# Editing a minibinder against a SocA-like Panacea domain protein

The target is an antitoxin SocA-like Panacea domain-containing protein from unclassified Candidatus Bathyarchaeota.

Target sequence: MAENLDLALLLAVFSAERGIRIEGRTRIQKLVCLLQYADGIPFSFSFKPYYYGPFSDDLSDSINSLVGMRLIRETVTPTLYRSYRYDYELTEEGRRLLGRMEAQNEELTGRISRRVREYDDYNTSVLVRMAKEISGIPSIRG

Starting binder: MKYTLDELMAQRRAFLSSGHKDQASAYARFIESFMENGTVSDEEAAELERLYEEWARRQMRRLLSLAQ

Structure prediction before any mutation:
Amino acid sequence: MAENLDLALLLAVFSAERGIRIEGRTRIQKLVCLLQYADGIPFSFSFKPYYYGPFSDDLSDSINSLVGMRLIRETVTPTLYRSYRYDYELTEEGRRLLGRMEAQNEELTGRISRRVREYDDYNTSVLVRMAKEISGIPSIRG
Amino acid sequence: MKYTLDELMAQRRAFLSSGHKDQASAYARFIESFMENGTVSDEEAAELERLYEEWARRQMRRLLSLAQ
């Protein structure tokens, strides 16, 4: 039950994000953590300490499911020093499904869009600090 | 249809993330065949598509029932 709602609400997050640069996986984790803990968005993710602050494995699983369902598109680009950038964008099918959800949950999806746009003004390191403070979940010392 | 290793691996992750272990195992075999041969056979492609479509239909049905 809650897992299906998580997927639907995540589409609204990706709609507000056009593309996520090198730190996309970290940034998505912190955005959703803030939405869940600070903004009253009814996600059901379990966050725990991780190197870059709060991290949720079930959020990662949800993103994988959305990629598999072709509701979001994952693009993997090599970067310097043997690392990879993961970028995500809403697909045409994802936009159609989001439209159905927006019609049924206008206030909730609208709140997600507004908050994500506000968080876009902060770099990822700031979002990590905000997520740690709001959730009370620390980084793992590396 | 043309397949890339990245696409096959992403779909295997989706199967695992949604608890579909048998389908993930089948995709692991397809990934091994793709790595060995650089492509998949027509028979493998048909099975890949069947497993994907069945899974995607179930996932979409679940998601749409929540949206209603």

Every structure and binding effect here is a prediction model's informed guess, and none was measured.

## Position 13 and the face of helix 3

Step 1 combined R13→F, M60→Y, L63→P and L64→F in the binder. Think of this set as a large predicted downgrade to binding. Binder R13 had formed a salt bridge with target E74, while the other three residues had lain against a hydrophobic patch including target M69 and L97. The variant could not be placed reliably. Losing the charge and putting proline in a helix are both plausible causes, but their effects could not be separated.

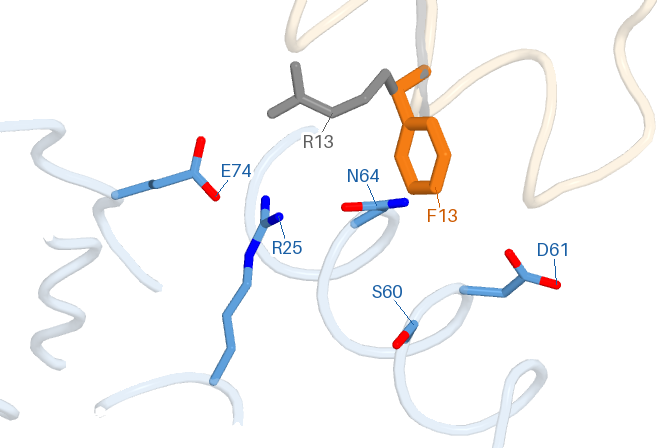
R13→F overlaid on the earlier pose near target R25, N64 and E74, with the old side chain gray, the new one orange and target residues blue. Each close-up shows one of several predicted models, with close polar atoms joined by dashes; the text follows the consensus of the predictions, so the two can differ.

Step 2 tried R13→H alone. Relative to the best design so far, still the starting binder, it was predicted to bind worse. Its position on the target became uncertain. Histidine is shorter than arginine and mostly uncharged, so it likely could not keep the bridge to target E74. That attraction seemed to outweigh arginine's repulsion from nearby target R25.

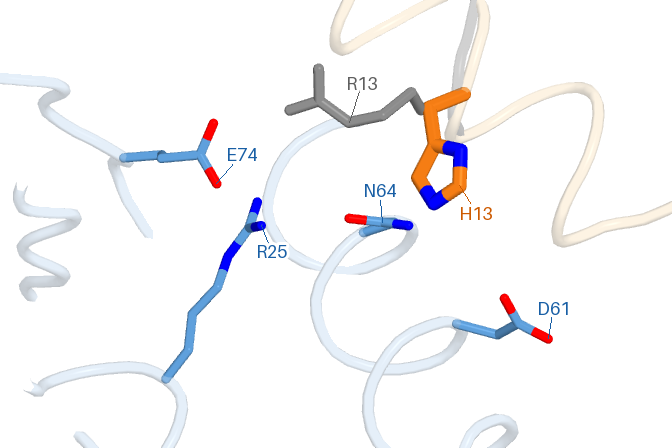
R13→H overlaid on the earlier pose, beside target R25, D61, N64 and E74.

Step 3 brought together A14→Q, M60→Y, L64→Y and A67→T. The variant's predicted affinity fell sharply. Binder A14 had sat just beside target N64, S65 and G68, M60 and L64 had met the hydrophobic patch, and A67 had made a backbone hydrogen bond with target Q104. No dependable arrangement emerged. All four replacements were bigger and more polar, so crowding was one possibility.

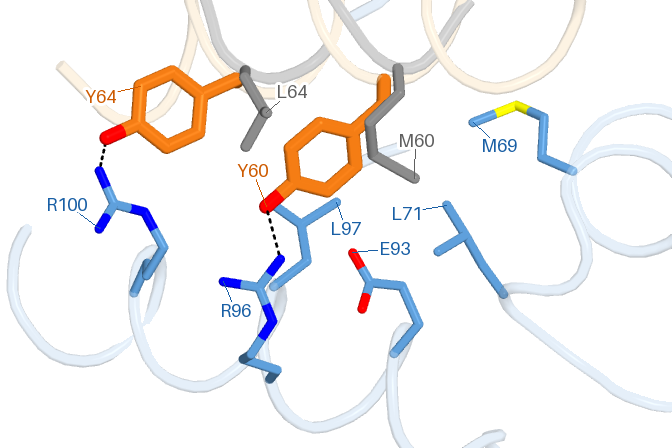
M60→Y and L64→Y with target M69, L71, L97 and R100.

Step 4 was M60→N. Think of it as a downgrade to modelled binding. The binder's methionine had rested against target M69 and L71, and without it the model could not settle on a binding mode. A short, polar amide probably made a poor substitute for a flexible, greasy chain among these nonpolar neighbors.

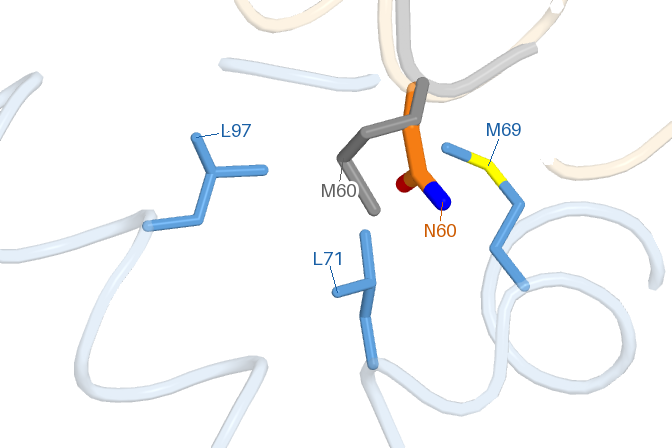
M60→N beside target M69, L71 and L97.

## Around target G68, M69 and E74

Step 5 made the edit Y52→L on helix 3. Compared with the best design so far, this variant was expected to bind far worse. The tyrosine had hydrogen-bonded to target R70 and the backbone of target G68, while also leaning against R70. Leucine has neither a hydroxyl nor a flat ring, which may explain why no convincing complex formed in the model.

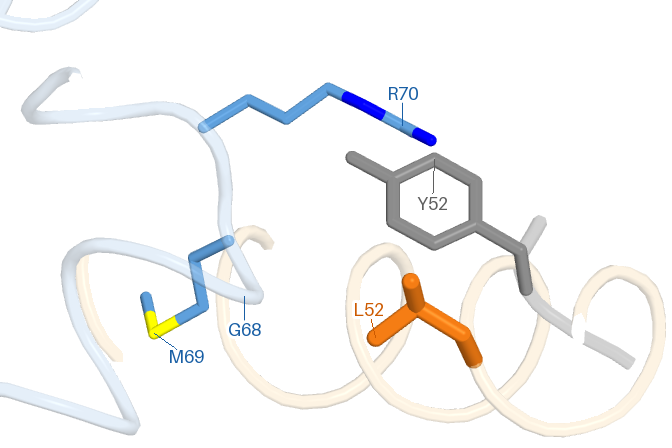
Y52→L with target G68, M69 and R70.

Step 6 tested A56→V, one helical turn along. Computed affinity increased, and this became the best design so far. The binder's alanine had made no consistent contact, whereas valine just reached target M69. A little extra nonpolar bulk may have suited that methionine, though so light a touch explained the gain only in part.

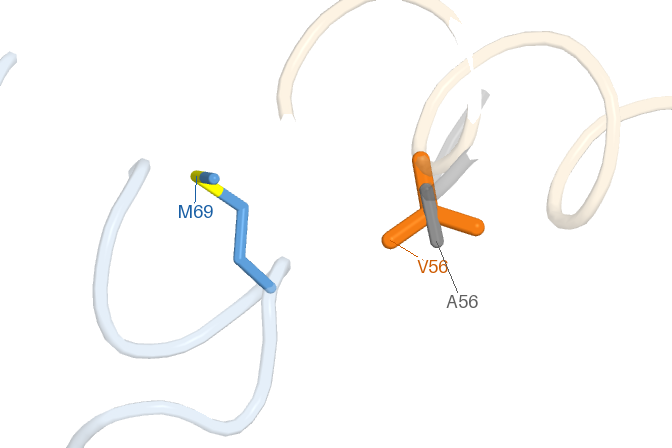
A56→V next to target M69.

Step 7 returned to helix 1 with R13→D. Think of this edit as a large downgrade to expected binding. It replaced the binder's positive partner for target E74 with a short, negative side chain, and the pose became unreliable. Turning attraction into repulsion would explain why this setback was larger than histidine's.

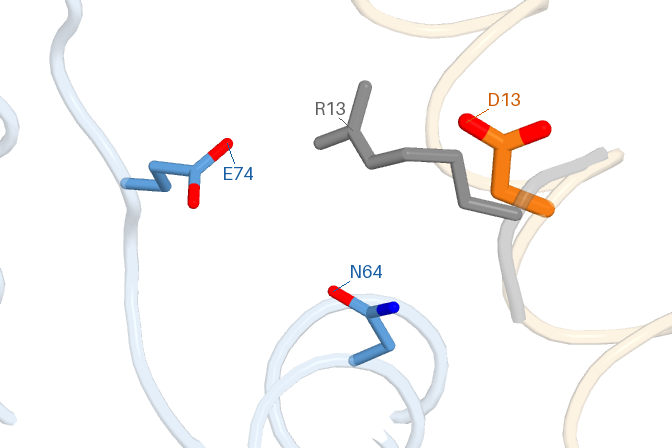
D13 of the R13→D variant with target N64 and E74.

## The C-terminal end and position 10

Step 8 changed the binder's terminal residue, Q68→L. Relative to the best design so far, it was predicted to bind better, and it was kept alongside V56. The glutamine had only grazed target R100 and Q104. Leucine settled against target M101 and made a backbone hydrogen bond with Q104. That nonpolar pairing apparently outweighed a lost contact between binder L63 and target L7.

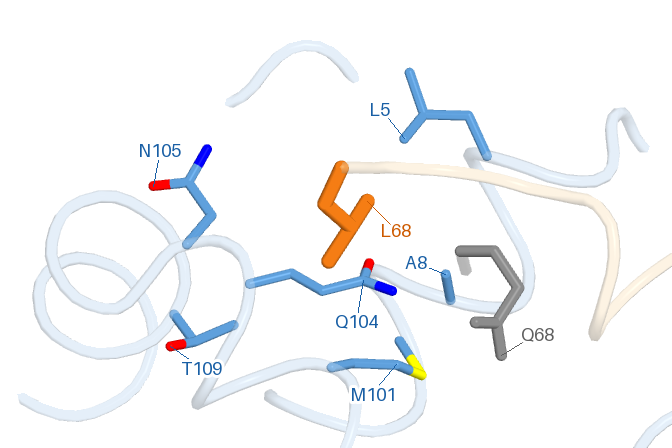
Q68→L near target A8, M101 and Q104, with the old binder laid onto the new pose.

Step 9 tried L66→F. The variant's predicted affinity decreased, so the edit was set aside. Phenylalanine met the same target residues as leucine had, N4 and L5. Elsewhere, binder V56 moved closer to target M69 and binder R62 gained a hydrogen bond to target N4, but binder L68 lost its backbone bond to target Q104. The ring may have disturbed the tail in this setting, although these mixed changes offered no clear explanation.

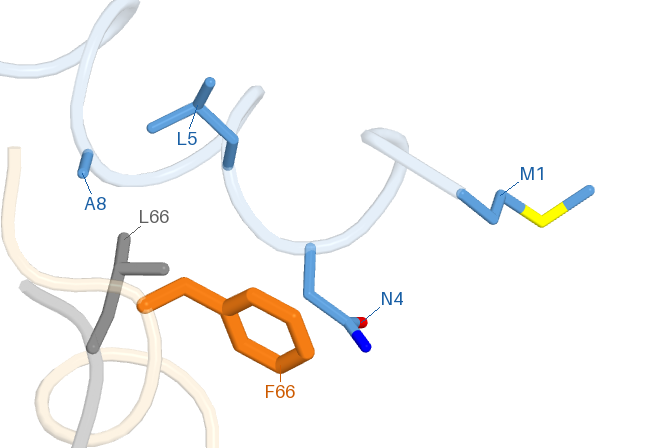
L66→F with target N4, L5 and A8.

Step 10 introduced A10→Q on helix 1. Think of it as a predicted upgrade to binding, and it was carried forward. Alanine had scarcely reached target V67. Glutamine lay against that valine and hydrogen-bonded to target E74, so its carbon stem and polar tip each appeared to find a suitable partner.

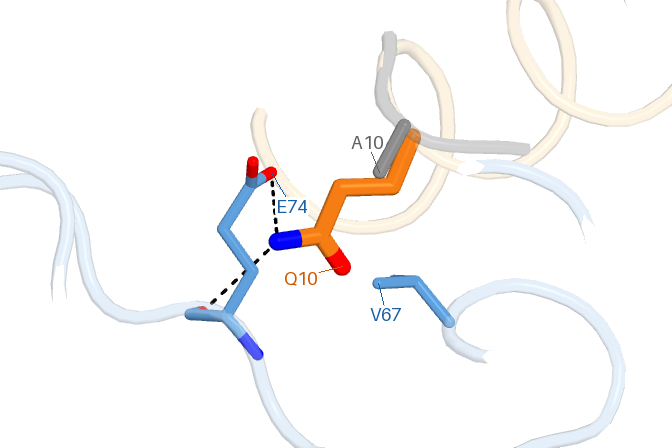
A10→Q with target V67 and E74.

Step 11 combined M60→I, R62→K, L63→Q and A67→L. Against the best design so far, the set was predicted to bind far worse. Binder M60 had contacted target M69 and L71, R62 had met target N4, and A67 had brushed target Q104. Binder L63 had nestled among target A8, M69, L97 and M101. Making that position polar may have hurt, but with four edits and no trustworthy pose, the cause stayed open.

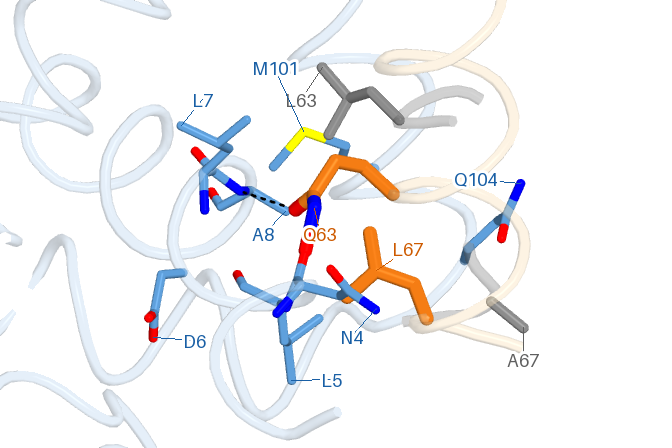
L63→Q and A67→L near target L5, L7, A8, M101 and Q104.

Step 12 combined S18→T, L63→H, L66→F and A67→L. Modelled affinity rose, and all four edits entered the best design so far. Binder T18, like the serine before it, only skimmed target S65, but the end of helix 3 found new partners. H63 left leucine's former site and met target L7. F66 lay against target E3, L5 and A8, with a backbone hydrogen bond to target Q104. L67 reached target L97, R100 and M101, with a backbone bond to R100.

Binder R13, W55 and V56 also gained contacts, while binder M60 lost target L71 and binder L68 lost target M101 and Q104. L67 seemed to take over part of the surface that L63 had covered. No single edit could claim the credit, and since F66 alone had been a predicted setback, its value may have depended on its neighbors.

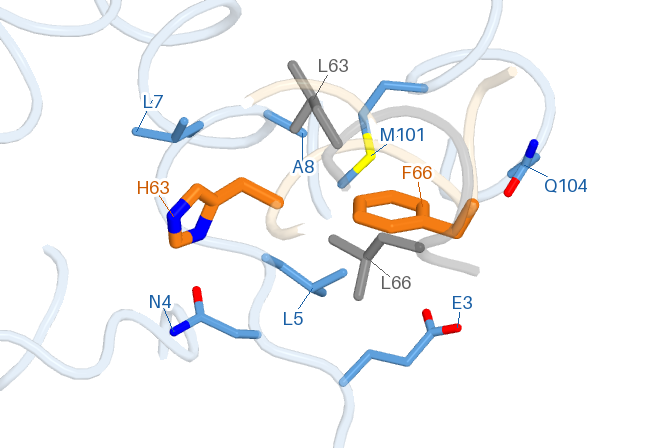
L66→F and L63→H with target E3, L5, L7, A8 and Q104.

## The polar contacts and the hydrophobic patch

Step 13 made the edits Q11→E, Y52→F, L64→G and L68→T. Think of them as a large downgrade to computed binding. The model found no clear placement. Binder Q11 had barely reached target G68, and L68 had bonded to target R100 through the backbone. The likelier costs were losing the binder's Y52 hydroxyl, a partner for the G68 backbone, and the L64 side chain, which had covered target L7 and A8.

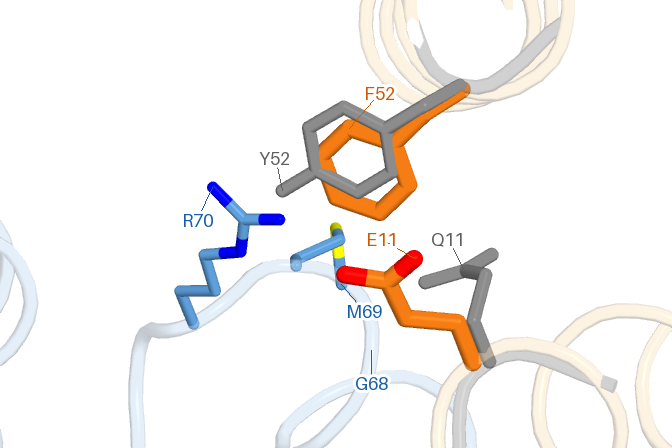
Y52→F and Q11→E overlaid on the earlier pose, with target G68, M69 and R70.

Step 14 tested S17→M, Q59→W, L67→W and L68→Q. Relative to the best design so far, this variant was expected to bind much more weakly. Binder S17 had hydrogen-bonded to target D61 and N64, Q59 had rested on target M69, and L67 and L68 had both engaged target R100. Methionine could not replace serine's hydroxyl, and the tryptophans may have been too bulky, but the pose was too uncertain to tell.

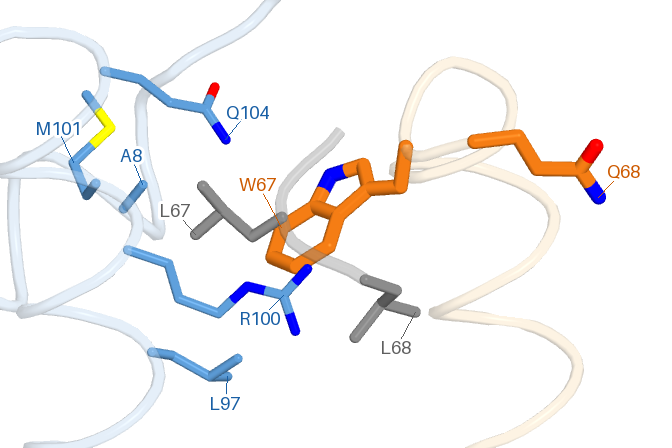
L67→W and L68→Q overlaid on the earlier pose, near target L97, R100 and M101.

Step 15 tried S17→H alone. Predicted affinity dropped steeply. Histidine still touched target D61 and hydrogen-bonded to its backbone and to target S65, but serine's bond to target N64 was gone. Binder Q10 also lost target V67, and binder R13 lost its hold on N64. The larger ring probably nudged helix 1 out of place, costing more than its own bonds returned.

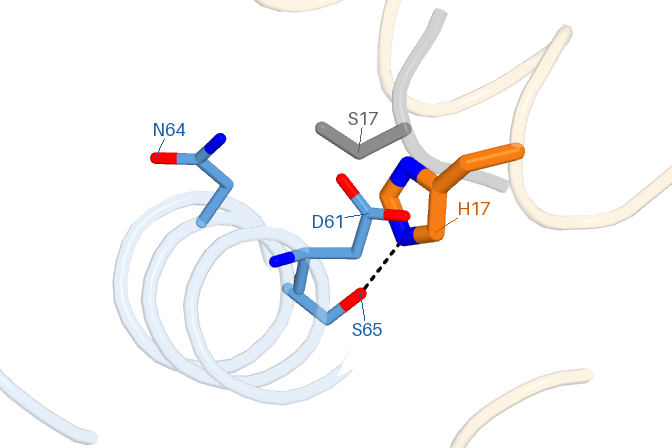
S17→H with target D61, N64 and S65.

Step 16 combined Q10→L, A14→L, Q59→I and L67→F. Think of this set as a large expected downgrade to binding. Leucine could not reproduce binder Q10's hydrogen bonds to target E74. The other edits added bulk beside target G68, put a branched side chain against target M69, and placed a ring where leucine had met target M101. Without a credible complex, none could be singled out.

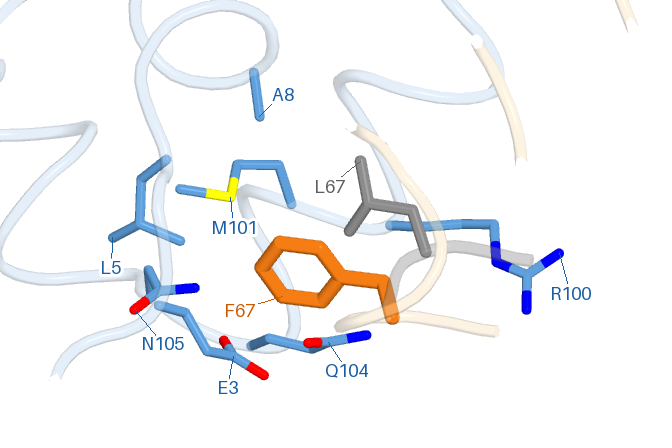
L67→F overlaid on the earlier pose, near target R100, M101 and Q104.

Step 17 made the edits Q11→T, Y52→L, L64→I and F66→G. Compared with the best design so far, the variant was predicted to bind far worse. Its placement was again unresolved. Y52→L had already been a large predicted loss alone, and glycine removed the binder ring that had covered target E3, L5 and A8. The effects of the other edits, near target G68 and L7, could not be distinguished.

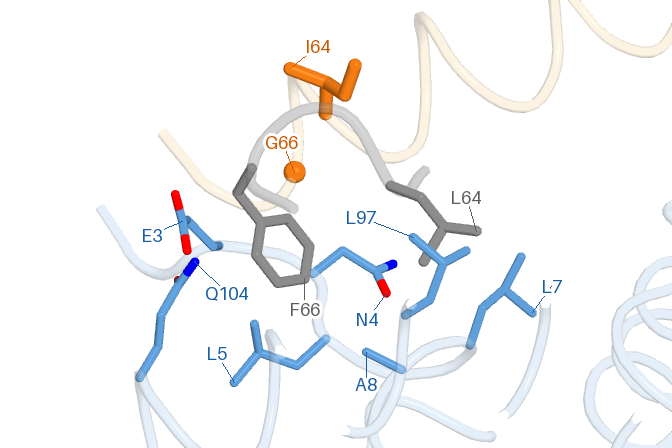
F66→G and L64→I overlaid on the earlier pose, with target E3, L5, L7 and A8.

## What this target wants from a binder

The best design overall came from step 12 and carried A10→Q, S18→T, A56→V, L63→H, L66→F, A67→L and Q68→L. Its interface was modelled with confidence, and it was predicted to bind far better than the starting binder.

Final binder: MKYTLDELMQQRRAFLSTGHKDQASAYARFIESFMENGTVSDEEAAELERLYEEWVRRQMRRHLSFLL

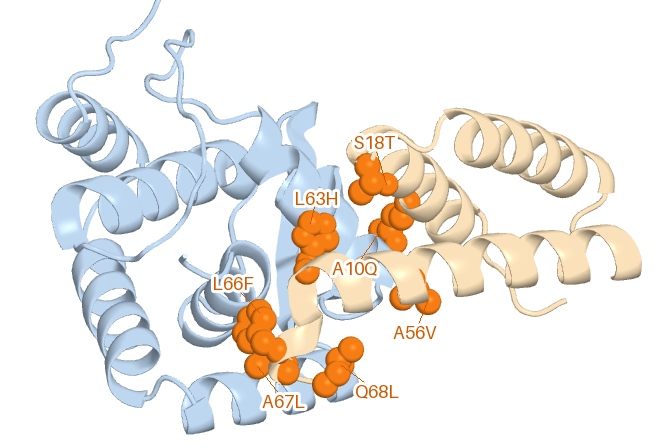
The final complex, with the target pale blue, the binder pale orange and side chains that differ from the start shown as orange spheres.

On the binder's helix 1, the predictions favored specific polar partners: glutamine at 10 for target V67 and E74, a long positive side chain at 13 for E74, and a small hydroxyl at 17 for target D61 and N64.

On helix 3, they favored tyrosine at 52 against target G68 and R70, followed by a mostly nonpolar face of W55, V56, Q59 and M60 around target M69. Further along, binder L64, F66 and L67 covered the patch spanning target L5, L7, A8, L97 and M101, with backbone bonds to target R100 and Q104. Binder H63, F66 and L67 were favored as a group, together with T18, and are best treated that way.

The predictions argued against removing or reversing the charge at binder position 13, enlarging 17, swapping the tyrosine at 52 for leucine, or putting a short polar residue at 60. Every single edit that improved predicted binding was made where the original side chain had little contact to lose.